The target is fungal non-histone chromosomal protein 6.

Target sequence: MPKVAAKKGAKTEKRRGKKDPLAPKRGLSAYMFFANEQRENVREENPGVSFGQVGKILGERWKALSDKQRAPYDAKAAADKKRYEDEKAAYNAGGDEDESS

Starting minibinder sequence: SRRERERRLLRRFRRAARRLIRRLRREGPEAADDIEAELFQLYYQFAEALSPRARRRLERMYEEAKDELDDVLDELEEAAAQ

All structures here, and the effects of all sequence changes, are computed predictions rather than measurements.

The first round tries L73A, and the predicted outcome is unchanged affinity. Leu73, on the binder's third helix, rests against the target's Arg26, whereas alanine finds no lasting partner. The pose shifts and binder Glu36 settles against target Ser29, which may offset the loss. The starting design remains the running best.

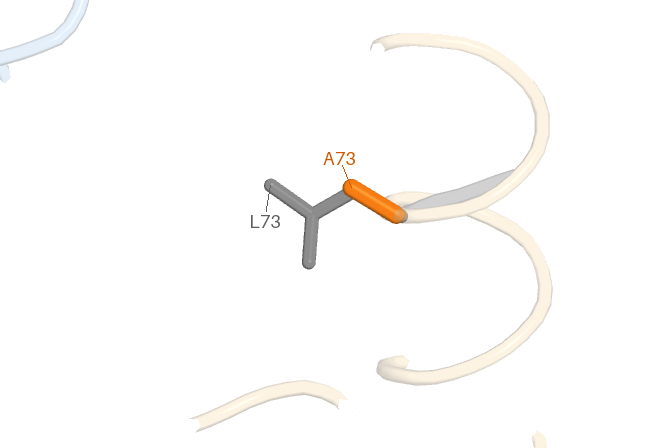
L73A with the old binder laid onto the new pose, the old side chain gray and the new one orange; target residues, blue in close-ups, are too distant to appear. Throughout, dashed lines are the polar contacts of just the one model drawn; only those that persist from model to model count as bonds in the text.

As for Q41M, the binder is expected to bind about as well as before. Gln41, on the second helix, grazes the target's Tyr31, Gly55 and Gly59. Methionine sits more firmly against Gly59, but binder Arg55 leaves target Phe51. The change is dropped.

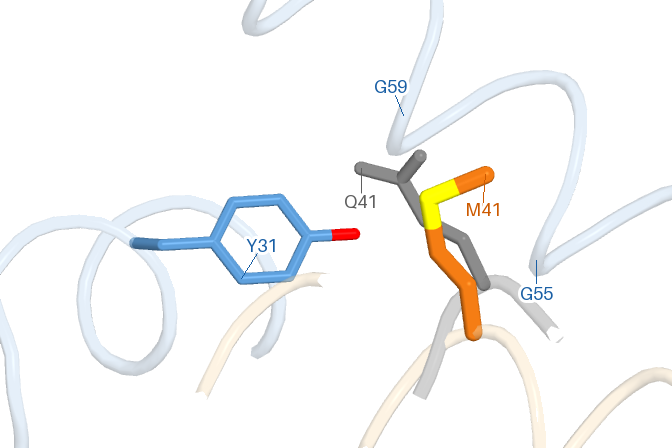
Q41M with target Tyr31, Gly55 and Gly59.

In the D71V+E78K variant, modelled binding is about as strong as in the running best. Both third-helix positions are peripheral: Val71 brushes target Lys19 where aspartate had no stable contact, and Lys78 gives up glutamate's faint touch on target Lys88. Binder Glu36 also meets target Met32. Neither change is kept.

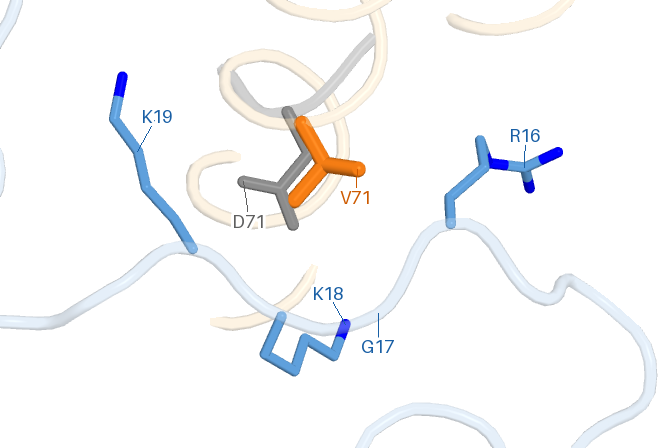
D71V with target Arg16, Gly17, Lys18 and Lys19, the old binder laid onto the new pose.

For R55M+E77D, the prediction is no real difference. On the third helix, Met55 loses arginine's contact with target Phe51. The shorter acid at binder position 77 keeps its salt bridge to target Arg26 and trades Lys81 for Lys88, suggesting that this basic patch offers alternative partners. The running best stands.

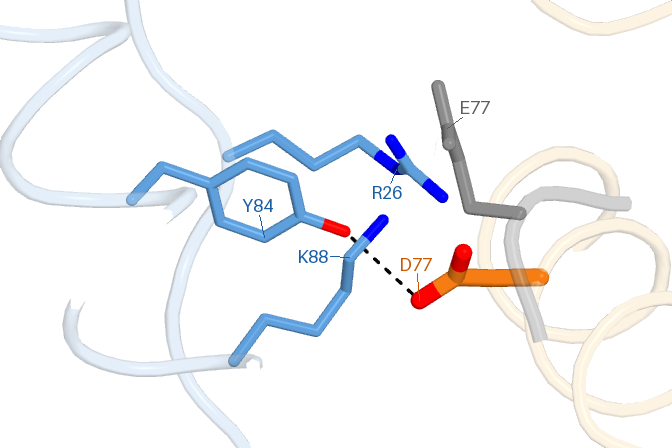
E77D with target Arg26, Tyr84 and Lys88, the old binder laid onto the new pose.

Variant A37S, modelled against the target, shows about the same affinity. Ala37, on the second helix, lies against target Tyr31. The serine variant cannot be placed reliably, so its contacts cannot explain the result, and alanine stays.

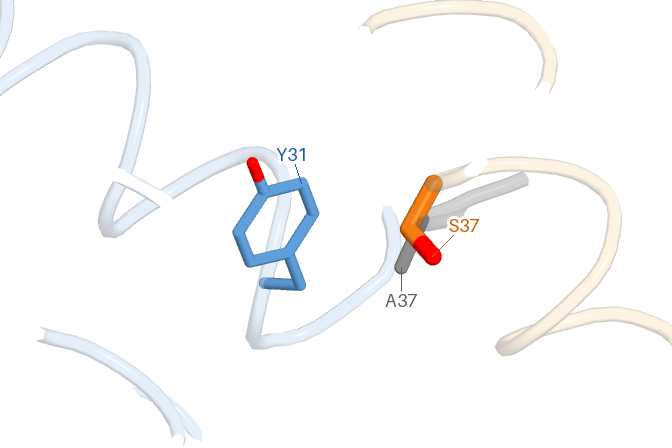
A37S with target Tyr31.

R55P+E68V has little predicted consequence for complex formation. Binder position 55 again loses target Phe51, while position 68, also on the third helix, makes no lasting contact as either residue. With both methionine and proline tolerated, the Arg55 contact looks dispensable. The pair is set aside.

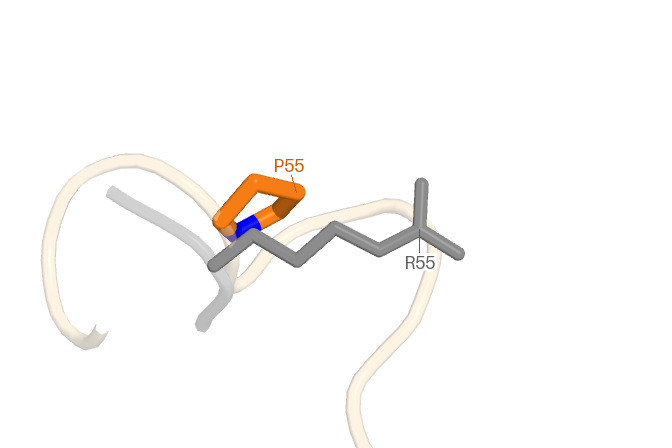
R55P with the old binder laid onto the new pose and no target residue near enough to draw.

For Y43F+K66Y+D67E, the predicted outcome is unchanged affinity. Position 43, on the second helix, loses its light touch on target Phe51. On the third helix, Tyr66 just reaches target Leu28 and position 67 stays unengaged. Binder Asp70 gains a salt bridge to target Arg26 as binder Glu77 loses one to target Lys81, perhaps an even trade. None is carried forward.

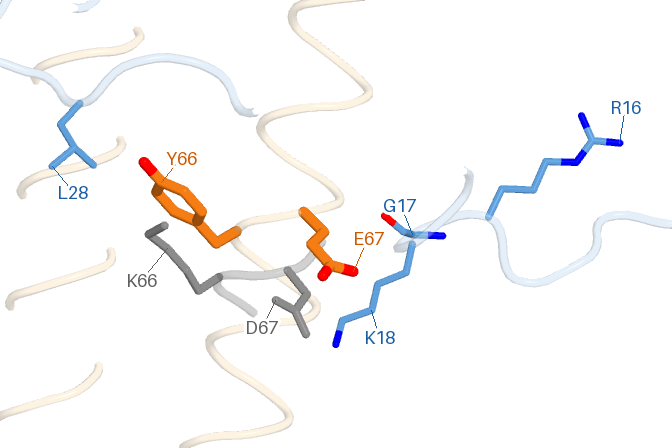
D67E and K66Y with target Arg16, Gly17, Lys18 and Leu28.

As for A32E, the binder is predicted to bind better. Ala32, on the second helix, has no stable partner, but the longer, negatively charged glutamate forms a salt bridge with target Arg26 and lies against Ser29. Its neighbour Asp33 also gains a hydrogen bond to the backbone of target Ala30. These added polar links plausibly explain the gain, and this variant becomes the running best.

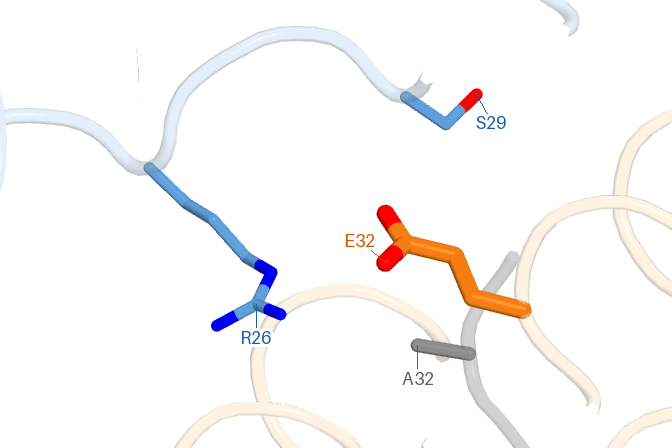
A32E with target Arg26 and Ser29.

In the D74F variant, predicted binding is weaker than in the running best. The binder's Asp74, on the third helix, makes a salt bridge to target Arg26 and a hydrogen bond to Tyr84. A phenylalanine side chain can make neither, a likely reason for the loss, although the new pose is uncertain. Aspartate stays.

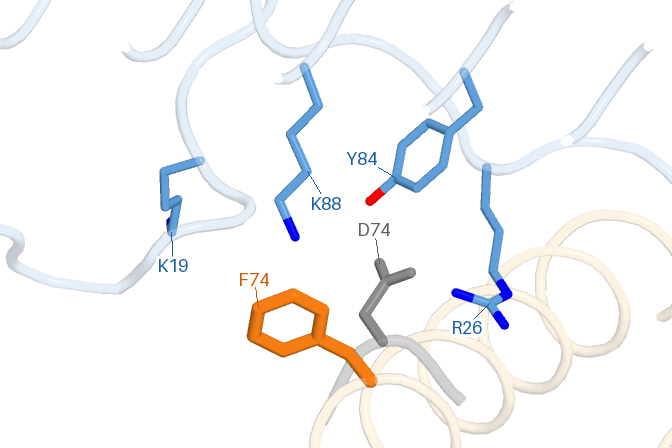
D74F with target Lys19, Arg26, Tyr84 and Lys88.

For A37T, the computed verdict is worse binding. Threonine still rests on target Tyr31, but binder Glu32 no longer lies against target Ser29. Binder Asp33 loses its hydrogen bond to target Ala30, though it also escapes the like charge of the target's Asp74. Since serine was tolerated, threonine's branched bulk may be what unsettles these neighbours. The change is discarded.

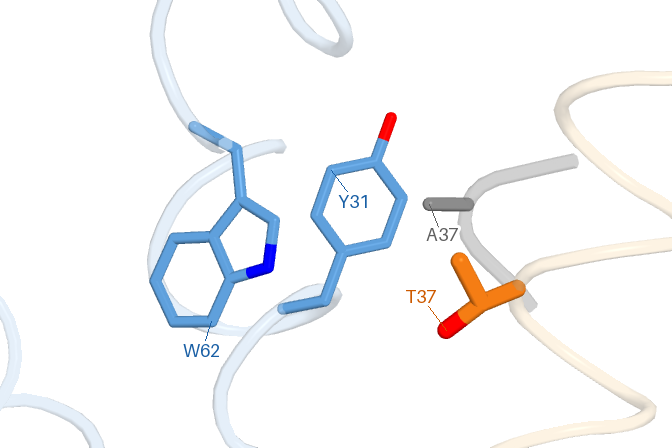
A37T with target Tyr31 and Trp62.

Variant F40L+A47G, modelled against the target, shows a large gain in affinity. Both second-helix side chains shrink. Leu40 keeps phenylalanine's contact with target Tyr31 but not with Ala35, and Gly47 only grazes target Phe51, which alanine pressed against. Lost contacts do not explain a gain, though less bulk may let the helix seat more comfortably. Neither change can be credited alone, and both enter the running best.

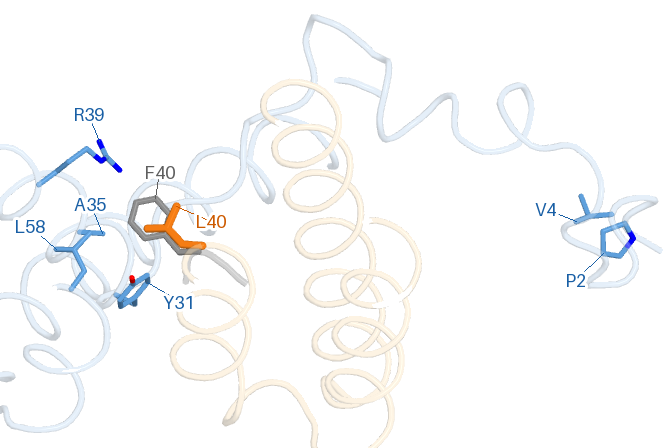
F40L with target Tyr31, Ala35, Arg39 and Leu58 among the surrounding residues.

The predicted consequence of E36H+Q41M+K66Y for complex formation is a gain. His36, on the second helix, preserves glutamate's hydrogen bond to target Ser29 and adds packing against Met32. Binder position 41 still skims target Gly55, and Tyr66 lies against target Met32 as lysine does in the running best. Histidine is a tempting explanation, since the other changes appeared in earlier neutral rounds, but it is never tested alone. All three are carried forward.

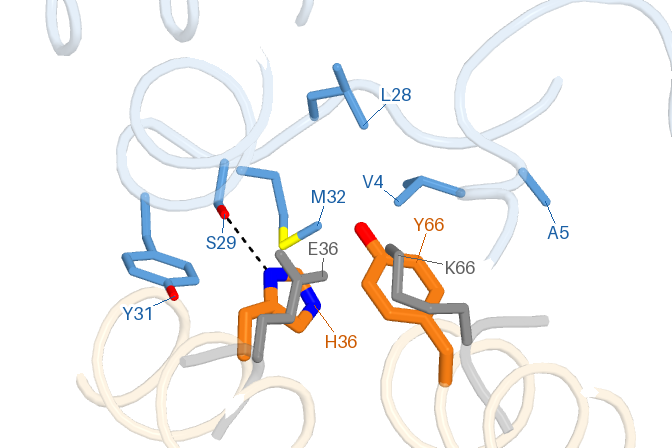
E36H and K66Y with target Leu28, Ser29, Tyr31 and Met32 among the surrounding residues.

For G47L, the predicted outcome is a large loss of affinity. Leucine presses on target Phe51, which glycine hardly reaches. Meanwhile binder Tyr43 loses that ring, binder Tyr44 loses its hydrogen bond to target Arg39, and binder Glu48 loses its own to the Phe51 backbone. Leucine seems to act as a wedge, making one contact at its neighbours' expense. Glycine stays.

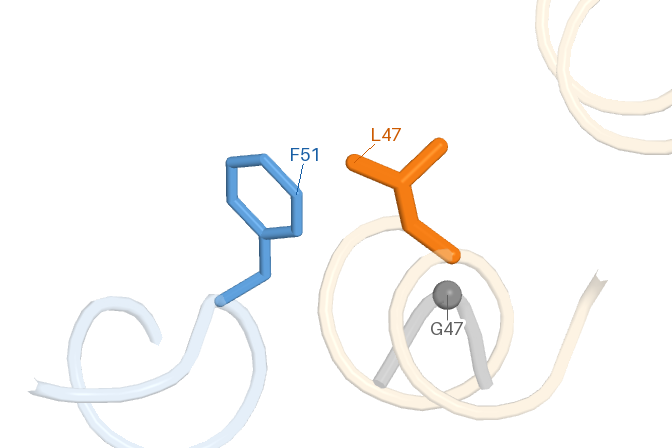
G47L with target Phe51.

As for M41T, the binder is expected to bind about as well as before. Threonine skims target Gly55 just as methionine does, although binder Glu48 loses its hydrogen bond to the backbone of target Phe51. Glutamine, methionine and threonine all seem acceptable here, and the running best keeps Met41.

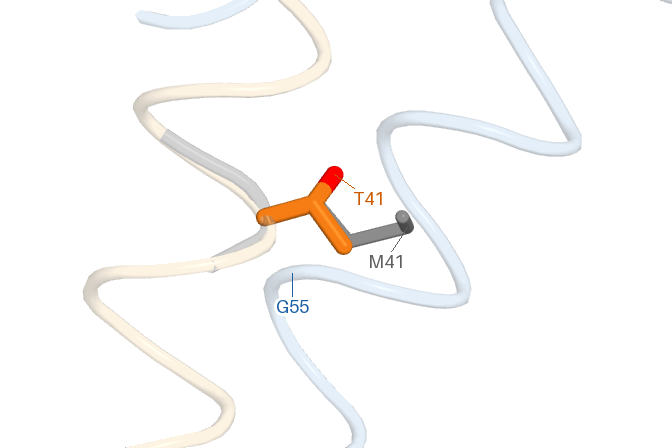
M41T with target Gly55.

In the E64R+D67E variant, computed binding is about as strong as in the running best. Binder position 64 has no lasting target contact with either charge, and position 67 gives up only a faint touch on target Ala5. Both probably lie too far out to matter, and neither change is kept.

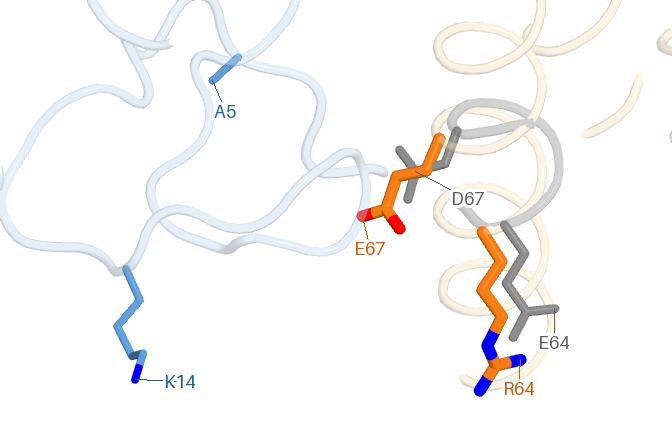
D67E and E64R with target Ala5 and Lys14.

For Y43F+D67E, the prediction is no real difference. Binder Phe43 retains tyrosine's contact with target Phe51 but loses Pro2, suggesting that the hydroxyl adds little. Binder Glu67 brushes target Lys19 as well as Ala5, which aspartate already touched. The running best is unchanged.

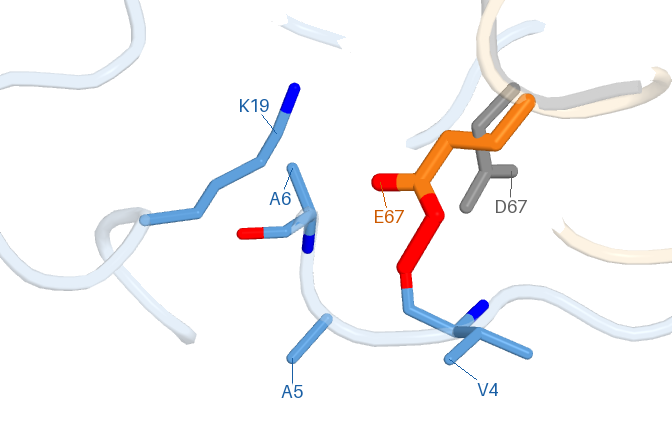
D67E with target Val4, Ala5, Ala6 and Lys19.

The best design overall carries A32E+E36H+F40L+Q41M+A47G+K66Y. It is predicted to bind far better than the start, and its interface is modelled with confidence.

Final sequence: SRRERERRLLRRFRRAARRLIRRLRREGPEAEDDIHAELLMLYYQFGEALSPRARRRLERMYEEAYDELDDVLDELEEAAAQ

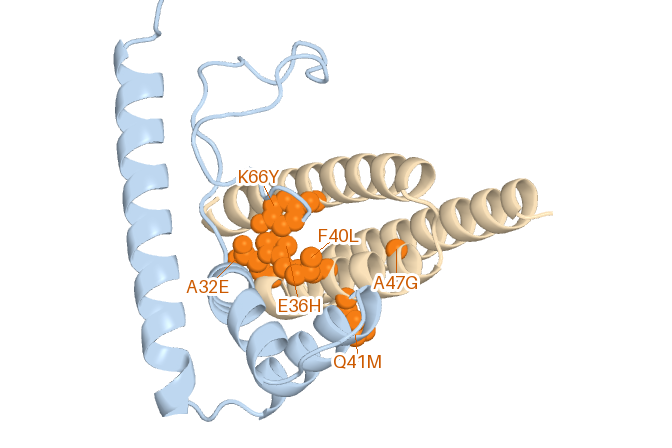
The whole final complex, with the target pale blue, the binder pale orange and side chains that differ from the start as orange spheres.

The predictions favor a binder that meets this target's basic residues with acids. The binder's Glu32, Asp74 and Glu77 converge on target Arg26, while its Asp33, Glu77 and Glu78 pair with target Arg70, Lys81 and Lys88, respectively. Single changes support the acids at positions 32 and 74 most directly.

Along the binder's second helix, they favor a close fit around the target's exposed aromatic rings. Small Ala37 and medium-sized, hydrophobic Leu40 meet target Tyr31, and aromatic residues at binder positions 43 and 44 meet target Phe51, with glycine at 47 apparently leaving room. The binder's His36, Tyr44 and Glu48 supply hydrogen bonds, and its His36 and Tyr66 cover target Met32.

The changes to avoid, according to the predictions, are a branched residue such as threonine at binder position 37, a bulky one at 47, and a hydrophobic ring in place of the acid at 74. The substitutions tried at 41, 55, 64, 67, 68 and 71 show no clear benefit of their own.